Walk-through: substitutions in a nanobody against a bacterial methyltransferase domain

The target is a methyltransferase type 11 domain-containing protein from Bacteria, and the binder is a nanobody, a single antibody domain. Both chains are numbered sequentially from their first residue as shown.

Target sequence: MGIYRDVILPRLCDLSMRNERLRPYRERVIGAAQGRVLEIGVGSGLNLPFYGPVVGEVLALEPSAGLVAMAREAPRSDLPVSFIDASAEAIPLDDKSVDTVVTTWTLCTIPDAAAALTEMRRVLRPGGKLLFVEHGLAPDRGVRWWQDTLTPVWRRISGGCHLNRPIRSMIECGGFRMERVETGYMQGPKPMTFMYEGSARPE

Starting binder sequence: EVQLVESGGGLVQTGGSLRLSCTASGSISDFLVMGWYRQVPGTQYELVAGIFKLGTTVYEDSVKGRFTISRDNAKNTLYLQMNSLKPEDTGMYYCAGKRIGKRPDSWGQGTQVTVSS

The two are predicted to dock like this:
Amino acid sequence: MGIYRDVILPRLCDLSMRNERLRPYRERVIGAAQGRVLEIGVGSGLNLPFYGPVVGEVLALEPSAGLVAMAREAPRSDLPVSFIDASAEAIPLDDKSVDTVVTTWTLCTIPDAAAALTEMRRVLRPGGKLLFVEHGLAPDRGVRWWQDTLTPVWRRISGGCHLNRPIRSMIECGGFRMERVETGYMQGPKPMTFMYEGSARPE
Amino acid sequence: EVQLVESGGGLVQTGGSLRLSCTASGSISDFLVMGWYRQVPGTQYELVAGIFKLGTTVYEDSVKGRFTISRDNAKNTLYLQMNSLKPEDTGMYYCAGKRIGKRPDSWGQGTQVTVSS
């Protein structure tokens, strides 16, 4: 169990997330970030190169030591990055301390996503934004059936990822007002590729 | 290292259009991302529009559909076409870009855009 979860799974996650079809999503979401940024689930650091000139620093939250080790070695710009070994369910930052919170393909794996969204809202300054791209529950009945059917097995091998989370509703219930949400399939297996992309503000 | 110079700002009435230009002293194809940023006095800089090396564009939600970012690599020039201007678009507009590696970001000196009622 330890070798798979601590060594093998982080490398498999890293390989799956290096898909070039994901790059435009990273560019759009990360490119919109500004100020003091909290990145939820930094993983192996694949987003770090895409932060633009108005980002002053990134606080990179990732509980997996294996992924953090990869992220410390990742290519990056002159951007200050601080790594935080903590769960999104209990973010060790003060209230209203960041300008932007970013989450990319992470809400599917957080055990208590509602708690994490409450924490994200807590740390955002007035006028701050949550920026997201996530995969989750699709609108098509057949795809939903497959998402529901595959999730129990997928959770076991993917480190807890759910295919069937209703991303928009989760974010709204977390106390956010949607500014923009765009949905659609990316190329690939439909149960895994229905994307929610957008921005939300704390209410 | 790379100098960025903005032009094309000015005074325009509500509903009008402006086209901002940003000319670089070196190749703009070396930037991972370039963009237009604005500051209203007493506020932080905010993104208006950005364009990545491979062509992906990003827009602030309030300008989407009204503004268009583009570039001409042969002329080392970045453009912002601003249509349907509103008084809230008033501000100092800066061209800026980030190069790959530990090189400093490049920033221009800014060009003023003023939208009158």

The structures and binding effects described here are all computed estimates, and only experiments could confirm them.

The site on the target has three parts. One is a helix bearing Glu27, Arg28, Gly31 and Ala32. The second runs from Pro49 and Phe50 into a loop, Tyr51 to Val54, with Ser77 on another loop nearby. The third is a charged patch on strands, with Lys129, Glu179 and Arg180. In the starting model, the binder's CDR2 lies on the helix: Phe52 contacts Glu27, Gly31 and Phe50, Thr56 hydrogen-bonds to Glu27, and Val58 contacts Arg28, Gly31 and Ala32. CDR3 covers the Pro53 loop with Lys98 and Asp105, helped by framework residues Tyr37 and Trp107. Framework residue Asp61 forms salt bridges with Lys129 and Arg180.

Each trial below is compared with the incumbent, the best design so far.

1. Our calculations indicate that Thr57 to Ile, Val58 to Lys and Gly101 to Pro, made together, strongly disfavor complex formation with the target. The incumbent stays. In CDR2, Val58 sits against Arg28, Gly31 and Ala32, while Thr57 lightly touches Arg28; in CDR3, Gly101 grazes the loop from Arg76 to Asp78. The model finds no reliable placement for the triple variant, so its new contacts cannot be read. Lysine at 58 may be repelled by Arg28, but the trial does not separate the three.

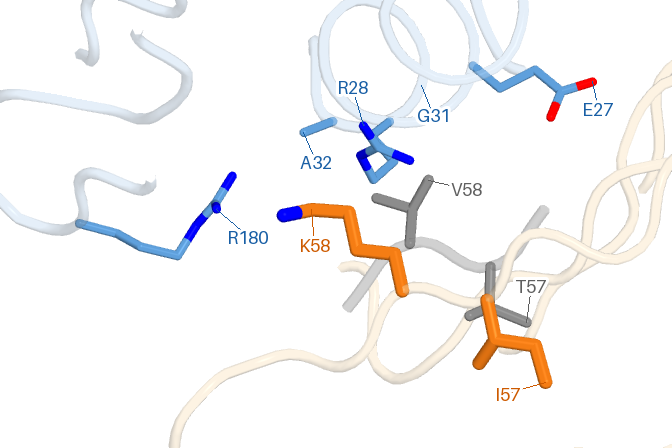
Val58 to Lys and Thr57 to Ile near the target's Glu27, Arg28, Gly31, Ala32 and Arg180, with the old side chains gray, the new ones orange and the target blue. Here and below, any dashes link polar atoms that lie close in one sampled model; the text goes by what most predictions agree on, which may be fewer bonds.

2. When Val33 to Arg is introduced into the incumbent, predicted binding to the target holds steady, and the incumbent is kept. Val33, in CDR1, only brushes Gly52 and Pro53. Arg33 does much the same, adding a light touch on Tyr51. Elsewhere the model loses the hydrogen bond from the backbone of Leu47 to Gln34, and the contacts of Phe52 with Gly31 and of Leu54 with Arg23. The longer, charged side chain seems to find no firm partner in this version of the binder.

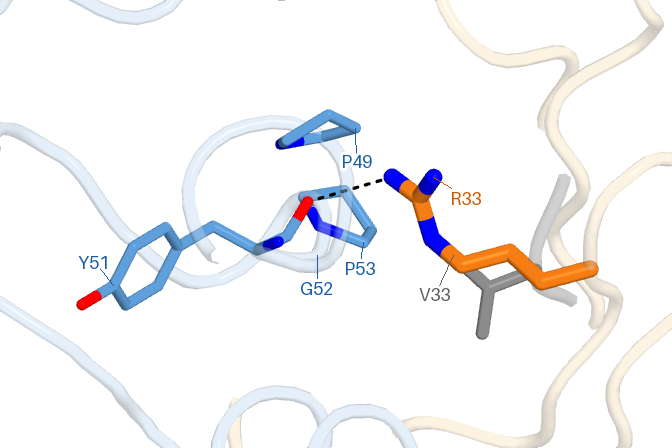
Val33 to Arg beside the target's Pro49, Tyr51, Gly52 and Pro53.

3. As for Lys53 to Arg, the binder ends up binding far worse by prediction, and the incumbent stands. Lys53 is in CDR2 and has no steady contact with the target. The substitution keeps the positive charge, yet the variant yields no trustworthy pose. The contacts do not explain so large a loss.

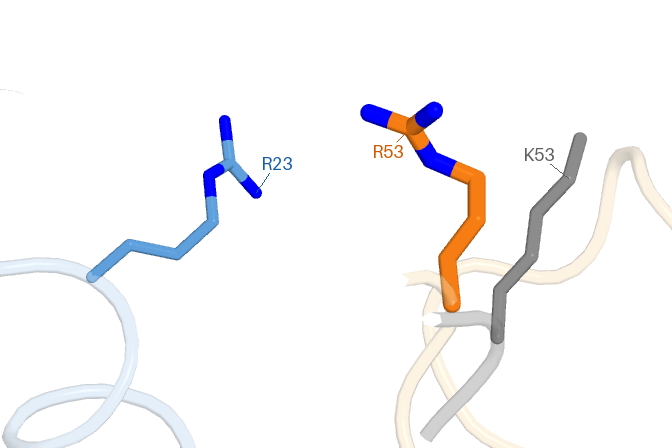
Lys53 to Arg, with the target's Arg23 as the nearest residue drawn.

4. Against the target, Phe52 to Leu makes for a much worse binder in the model, and it is not carried forward. Phe52 is the CDR2 residue lying across Glu27, Gly31 and Phe50. Leucine is also nonpolar but smaller and without a ring, and the variant cannot be placed with confidence. Since this is a single substitution, the predicted loss belongs to it; the missing aromatic surface is a likely reason.

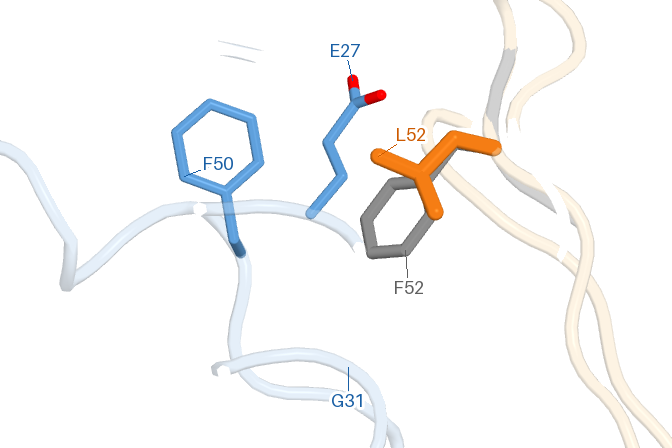
Phe52 to Leu, laid onto the earlier design's pose, near the target's Glu27, Gly31 and Phe50.

5. In terms of predicted binding, Val58 to Ile, Pro104 to Ser and Asp105 to Tyr are together a clear improvement over the incumbent, and they become the new one. Ile58 still rests on Arg28 and Gly31, though no longer on Ala32. In CDR3, Ser104 lightly touches Asp78, and Tyr105 covers Gly52 as well as Pro53, where Asp105 reached only Pro53. Lys98 gains a hydrogen bond to the backbone of Pro49, and the backbones of Arg103 and Asp78 now bond to each other. In exchange, Phe52 keeps only Glu27, and Leu47 loses its bond to Gln34. The larger aromatic surface at 105 may help, but the three substitutions are not separated.

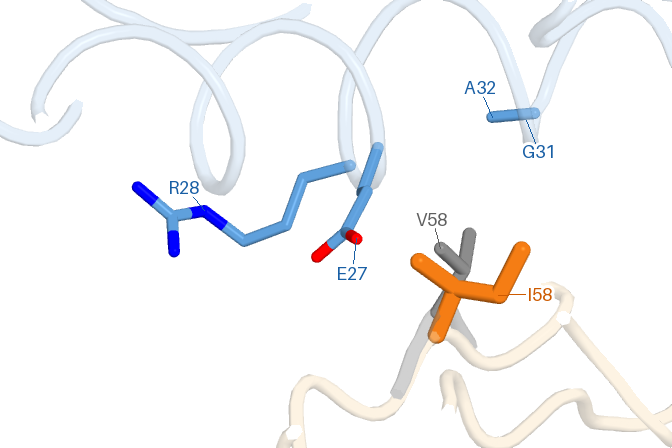
Val58 to Ile against the target's Glu27, Arg28, Gly31 and Ala32.

6. Our calculations indicate that Phe52 to Asn, Lys98 to Met and Ser104 to Arg, introduced together, strongly disfavor complex formation. The incumbent stays. It uses Phe52 against Glu27, and Lys98 to hydrogen-bond with Ser77 and the backbone of Pro49. The variant has no dependable pose. Methionine cannot replace lysine's hydrogen bonds, which may account for part of the loss, though any of the three could be responsible.

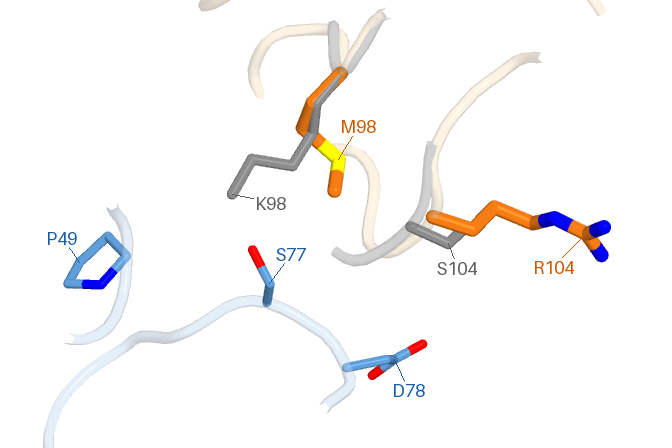
Lys98 to Met and Ser104 to Arg, laid onto the earlier design's pose, near the target's Pro49, Ser77 and Asp78.

7. When Phe52 to Arg, Ile58 to Pro and Ser104 to Tyr are introduced into the incumbent, predicted binding declines sharply, and the incumbent is retained. The first two replace CDR2 side chains that rest on the helix, Phe52 on Glu27 and Ile58 on Arg28 and Gly31. Again the model settles on no clear arrangement. Proline is rigid and may disturb the CDR2 strand, but the trial cannot assign the blame.

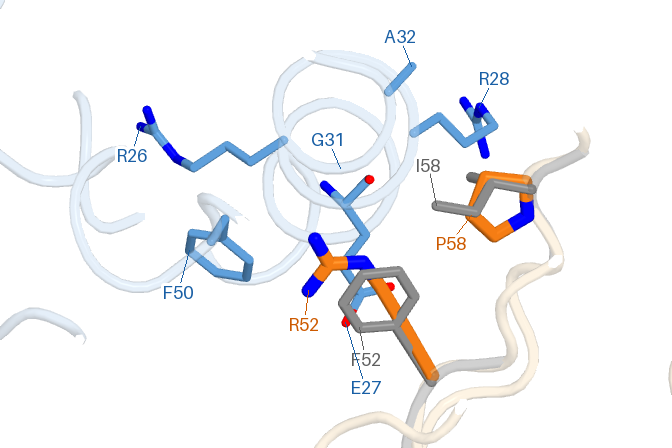
Phe52 to Arg and Ile58 to Pro, laid onto the earlier design's pose, near the target's Glu27, Arg28, Gly31 and Phe50.

8. As for Phe52 to Tyr, Arg103 to His and Tyr105 to Met, the binder carrying all three ends up binding far worse in the prediction, so the incumbent holds. Arg103, in CDR3, forms a salt bridge with Asp78 as well as the backbone bond, while Tyr105 covers Gly52 and Pro53. No reliable pose emerges for the variant. Histidine is shorter than arginine and often uncharged, so the link to Asp78 may weaken; the shares of the three remain unknown.

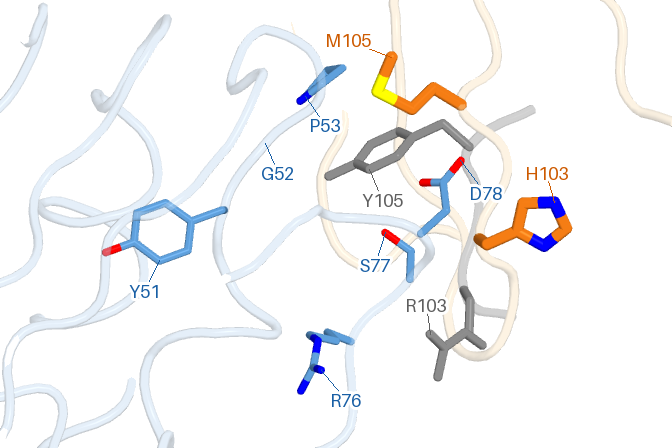
Arg103 to His and Tyr105 to Met near the target's Gly52, Pro53, Ser77 and Asp78.

9. Against the target, Arg103 to Lys, Ser104 to Asp and Tyr105 to Asp together make for a much worse predicted binder, and the incumbent remains. All three lie side by side in CDR3, facing Asp78 and the Gly52–Pro53 loop. The variant's placement is too uncertain to read contacts from. Lysine keeps the charge at 103, but the two new aspartates bring negative charge close to Asp78, a plausible source of repulsion.

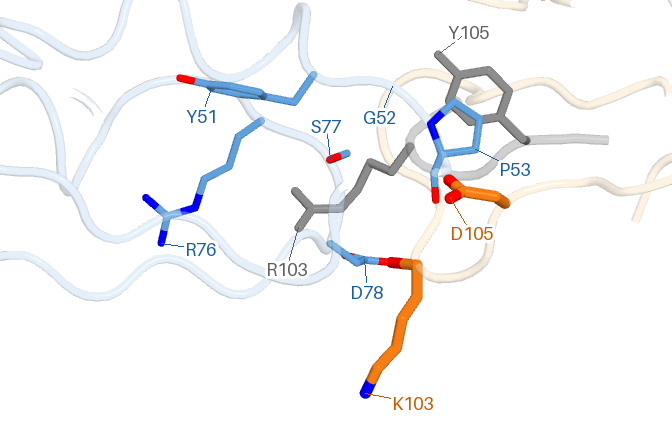
Tyr105 to Asp and Arg103 to Lys near the target's Gly52, Pro53, Ser77 and Asp78.

10. In terms of predicted binding, Phe52 to Gln, Thr57 to Arg and Lys98 to Glu are together a large step backward from the incumbent, which is kept. Phe52 contacts Glu27, Thr57 lightly touches Arg28, and Lys98 holds Ser77 and the backbone of Pro49. The model gives no sound pose for the variant. Arginine at 57 would place like charge near Arg28, one possible cause among three substitutions.

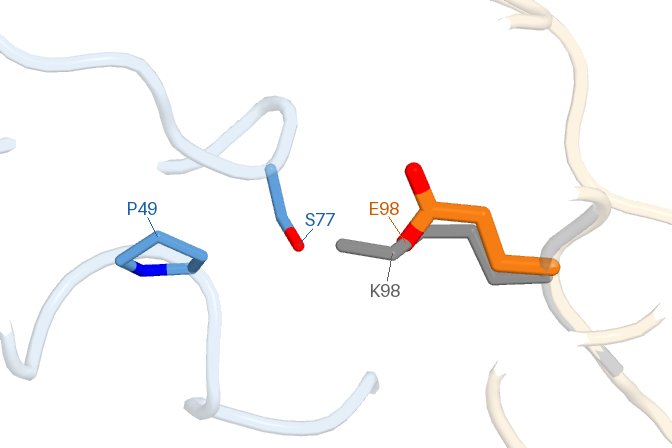
Lys98 to Glu, laid onto the earlier design's pose, near the target's Pro49 and Ser77.

11. Our calculations indicate that Val33 to Arg favors complex formation with the target, a clear gain, and the design carrying it becomes the incumbent. Here Val33 has no steady contact. The side chain of Arg33 hydrogen-bonds to the backbone of Gly31 and Phe50 and rests on Gly31, while Lys98 loses its bond to Pro49. The same substitution is neutral in trial 2, before residues 58, 104 and 105 change. Arginine's length and hydrogen-bonding capacity probably matter, but evidently only in a suitable surrounding.

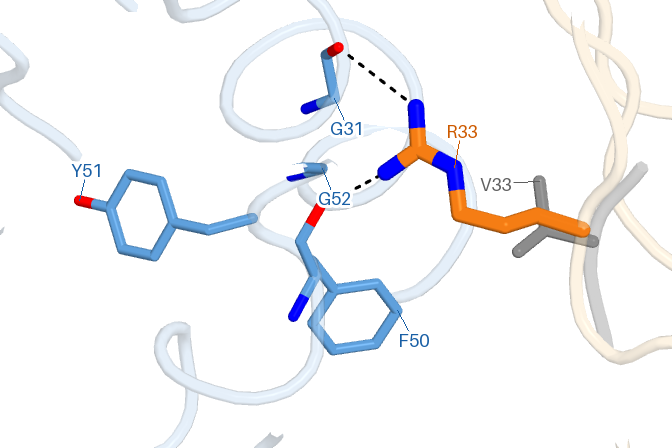
Val33 to Arg near the target's Gly31, Phe50, Tyr51 and Gly52.

12. When Ile28 to Val is introduced into the incumbent, predicted binding holds steady, and the incumbent is unchanged. Residue 28 is in CDR1 and has no steady target contact before or after. A small trim of a nonpolar side chain away from the interface would be expected to matter little.

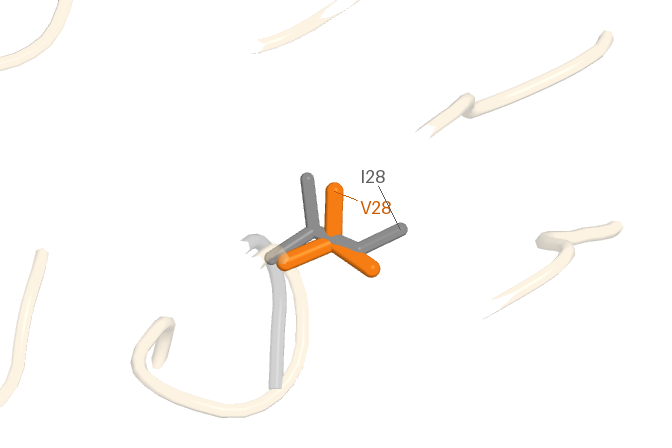
Ile28 to Val, at a position with no target residue close enough to draw.

13. As for Arg33 to Lys, Leu54 to Val and Ile58 to Met, the binder with all three ends up binding far worse by prediction, and the incumbent stays. Arg33 holds the backbone of Gly31 and Phe50, Leu54 in CDR2 lightly touches Arg23, and Ile58 rests on Arg28 and Gly31. The variant has no pose worth interpreting. Lysine keeps the charge but offers fewer hydrogen bonds than arginine, which may contribute.

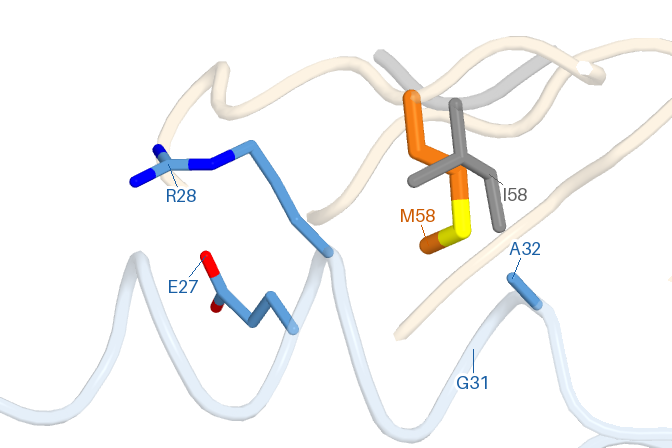
Ile58 to Met near the target's Glu27, Arg28, Gly31 and Ala32.

14. Against the target, Leu54 to Val makes for a worse binder in the model, and it is set aside. Leu54 has only a light touch on Arg23; Val54 trades it for an equally light one on Glu27. Valine is smaller and cannot hydrogen-bond through its side chain, so it may gain little from Glu27, but such slight contacts explain the loss only in part.

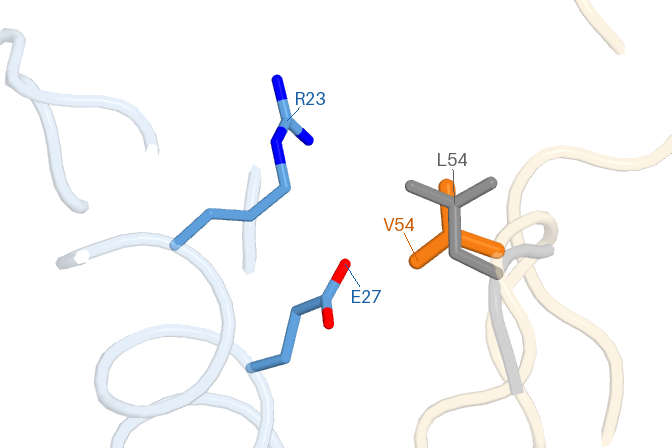
Leu54 to Val between the target's Arg23 and Glu27.

15. In terms of predicted binding, Tyr105 to Glu is a large step backward from the incumbent, which remains in place. Tyr105 covers Gly52 and Pro53; Glu105 keeps Pro53 only. Farther away, Asp61 loses its salt bridge with Arg180. With one substitution made, the loss can be traced to position 105, where a charged chain probably replaces the aromatic ring poorly against a proline and a glycine.

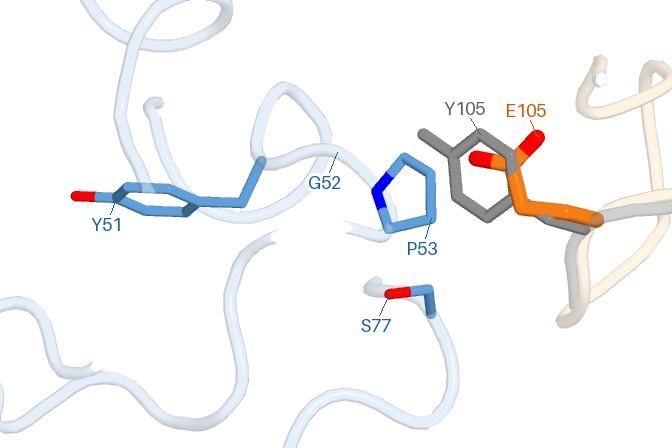
Tyr105 to Glu near the target's Tyr51, Gly52, Pro53 and Ser77.

16. Our calculations indicate that Phe52 to Tyr strongly disfavors complex formation, and the incumbent is kept. On paper the contacts look richer: Tyr52 still rests on Glu27 and adds hydrogen bonds to the backbone of Glu27 and Phe50. They do not explain the result. Perhaps the added polar hydroxyl carries a cost that the new bonds do not repay.

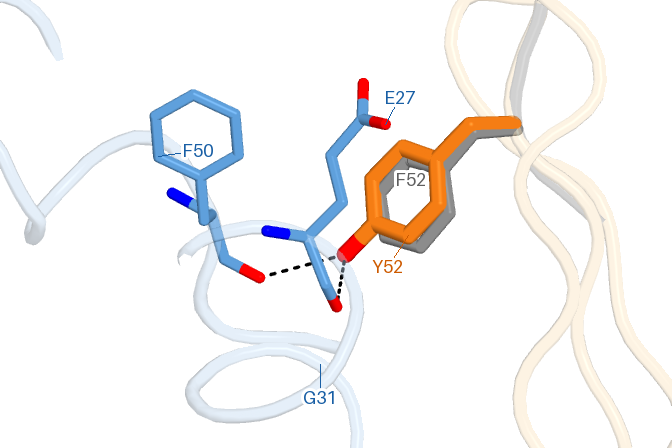
Phe52 to Tyr near the target's Glu27, Gly31 and Phe50.

17. When Ile28 to Val, Leu54 to Ser and Lys98 to Arg are introduced into the incumbent, predicted binding improves clearly, and the result is the new incumbent. Val28 still has no steady contact, and trial 12 finds it neutral alone. Ser54 hydrogen-bonds to Glu27, where Leu54 only grazed Arg23. Arg98 stays on Ser77 and adds a hydrogen bond to the backbone of Pro49. The gain probably comes from the polar side chains at 54, 98 or both; the trial does not say which.

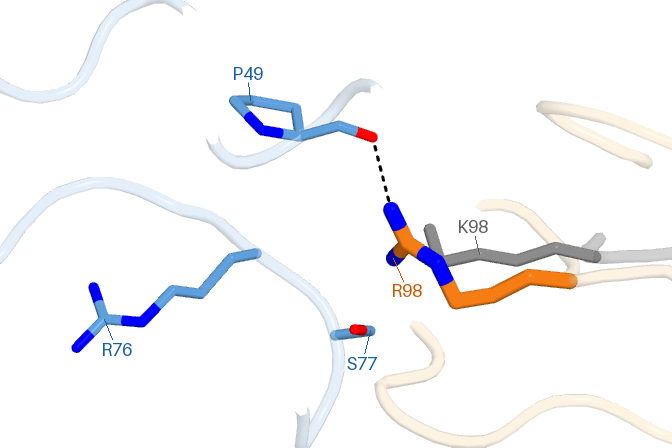
Lys98 to Arg near the target's Pro49, Arg76 and Ser77.

18. As for Arg33 to Gly, Ile58 to Val and Ser104 to Pro, the binder carrying all three ends up binding far worse by prediction, and the incumbent stands. Gly33 has no steady contact, so the bonds to Gly31 and Phe50 disappear. Val58 regains Ala32 beside Arg28 and Gly31, and Pro104 lightly touches Ser77 and Asp78, but Arg103 loses its contact with Ser77 and its backbone bond to Asp78. Glycine has no side chain to replace arginine's, a likely part of the loss, though not an isolated one.

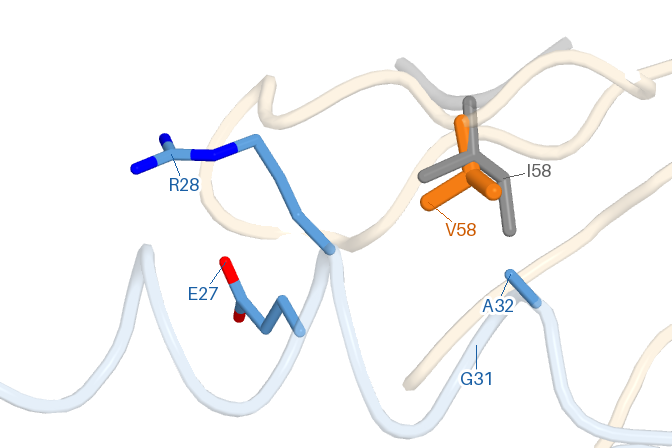
Ile58 to Val against the target's Glu27, Arg28, Gly31 and Ala32.

The best design is therefore the one from trial 17, predicted to bind far better than the start. It carries Val28, Arg33, Ser54, Ile58, Arg98, Ser104 and Tyr105.

Final binder sequence: EVQLVESGGGLVQTGGSLRLSCTASGSVSDFLRMGWYRQVPGTQYELVAGIFKSGTTIYEDSVKGRFTISRDNAKNTLYLQMNSLKPEDTGMYYCAGRRIGKRSYSWGQGTQVTVSS

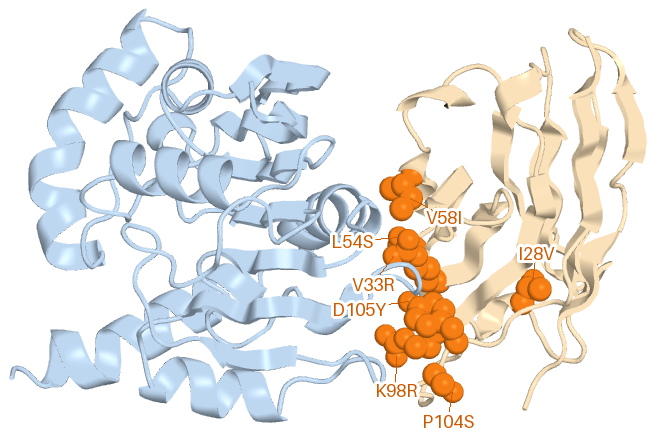
The whole final complex, with the target pale blue, the binder pale orange and the side chains that differ from the start shown as orange spheres.

What this target wants from a binder

The predictions favor a CDR2 that fits the Glu27–Ala32 helix closely. Position 52 wants phenylalanine itself: leucine and tyrosine each fail alone, and asparagine, arginine and glutamine fail in combinations. Beside it, Thr56 and Ser54 offer hydrogen bonds to Glu27, and valine at 54 is worse. Position 58 suits a branched nonpolar side chain, with isoleucine in the best design; lysine, proline and methionine appear only in failed combinations.

Position 33 favors arginine, which reaches the backbone of Gly31 and Phe50, provided the rest of the interface accommodates it. In CDR3, Tyr105 supplies an aromatic face for Gly52 and Pro53, and glutamate there is costly. Position 98 seems to want a positive, hydrogen-bonding side chain near Pro49 and Ser77, and Arg103 pairs with Asp78, though neither preference is isolated. Tyr37, Trp107 and Asp61 support the Pro53 loop and Lys129, but are never varied.

What to avoid, on these predictions, is a change to Phe52, a charge in place of Tyr105, and probably extra positive charge near Arg28 or negative charge near Asp78. Lys53 also deserves caution: even arginine fails there, for reasons the contacts do not show.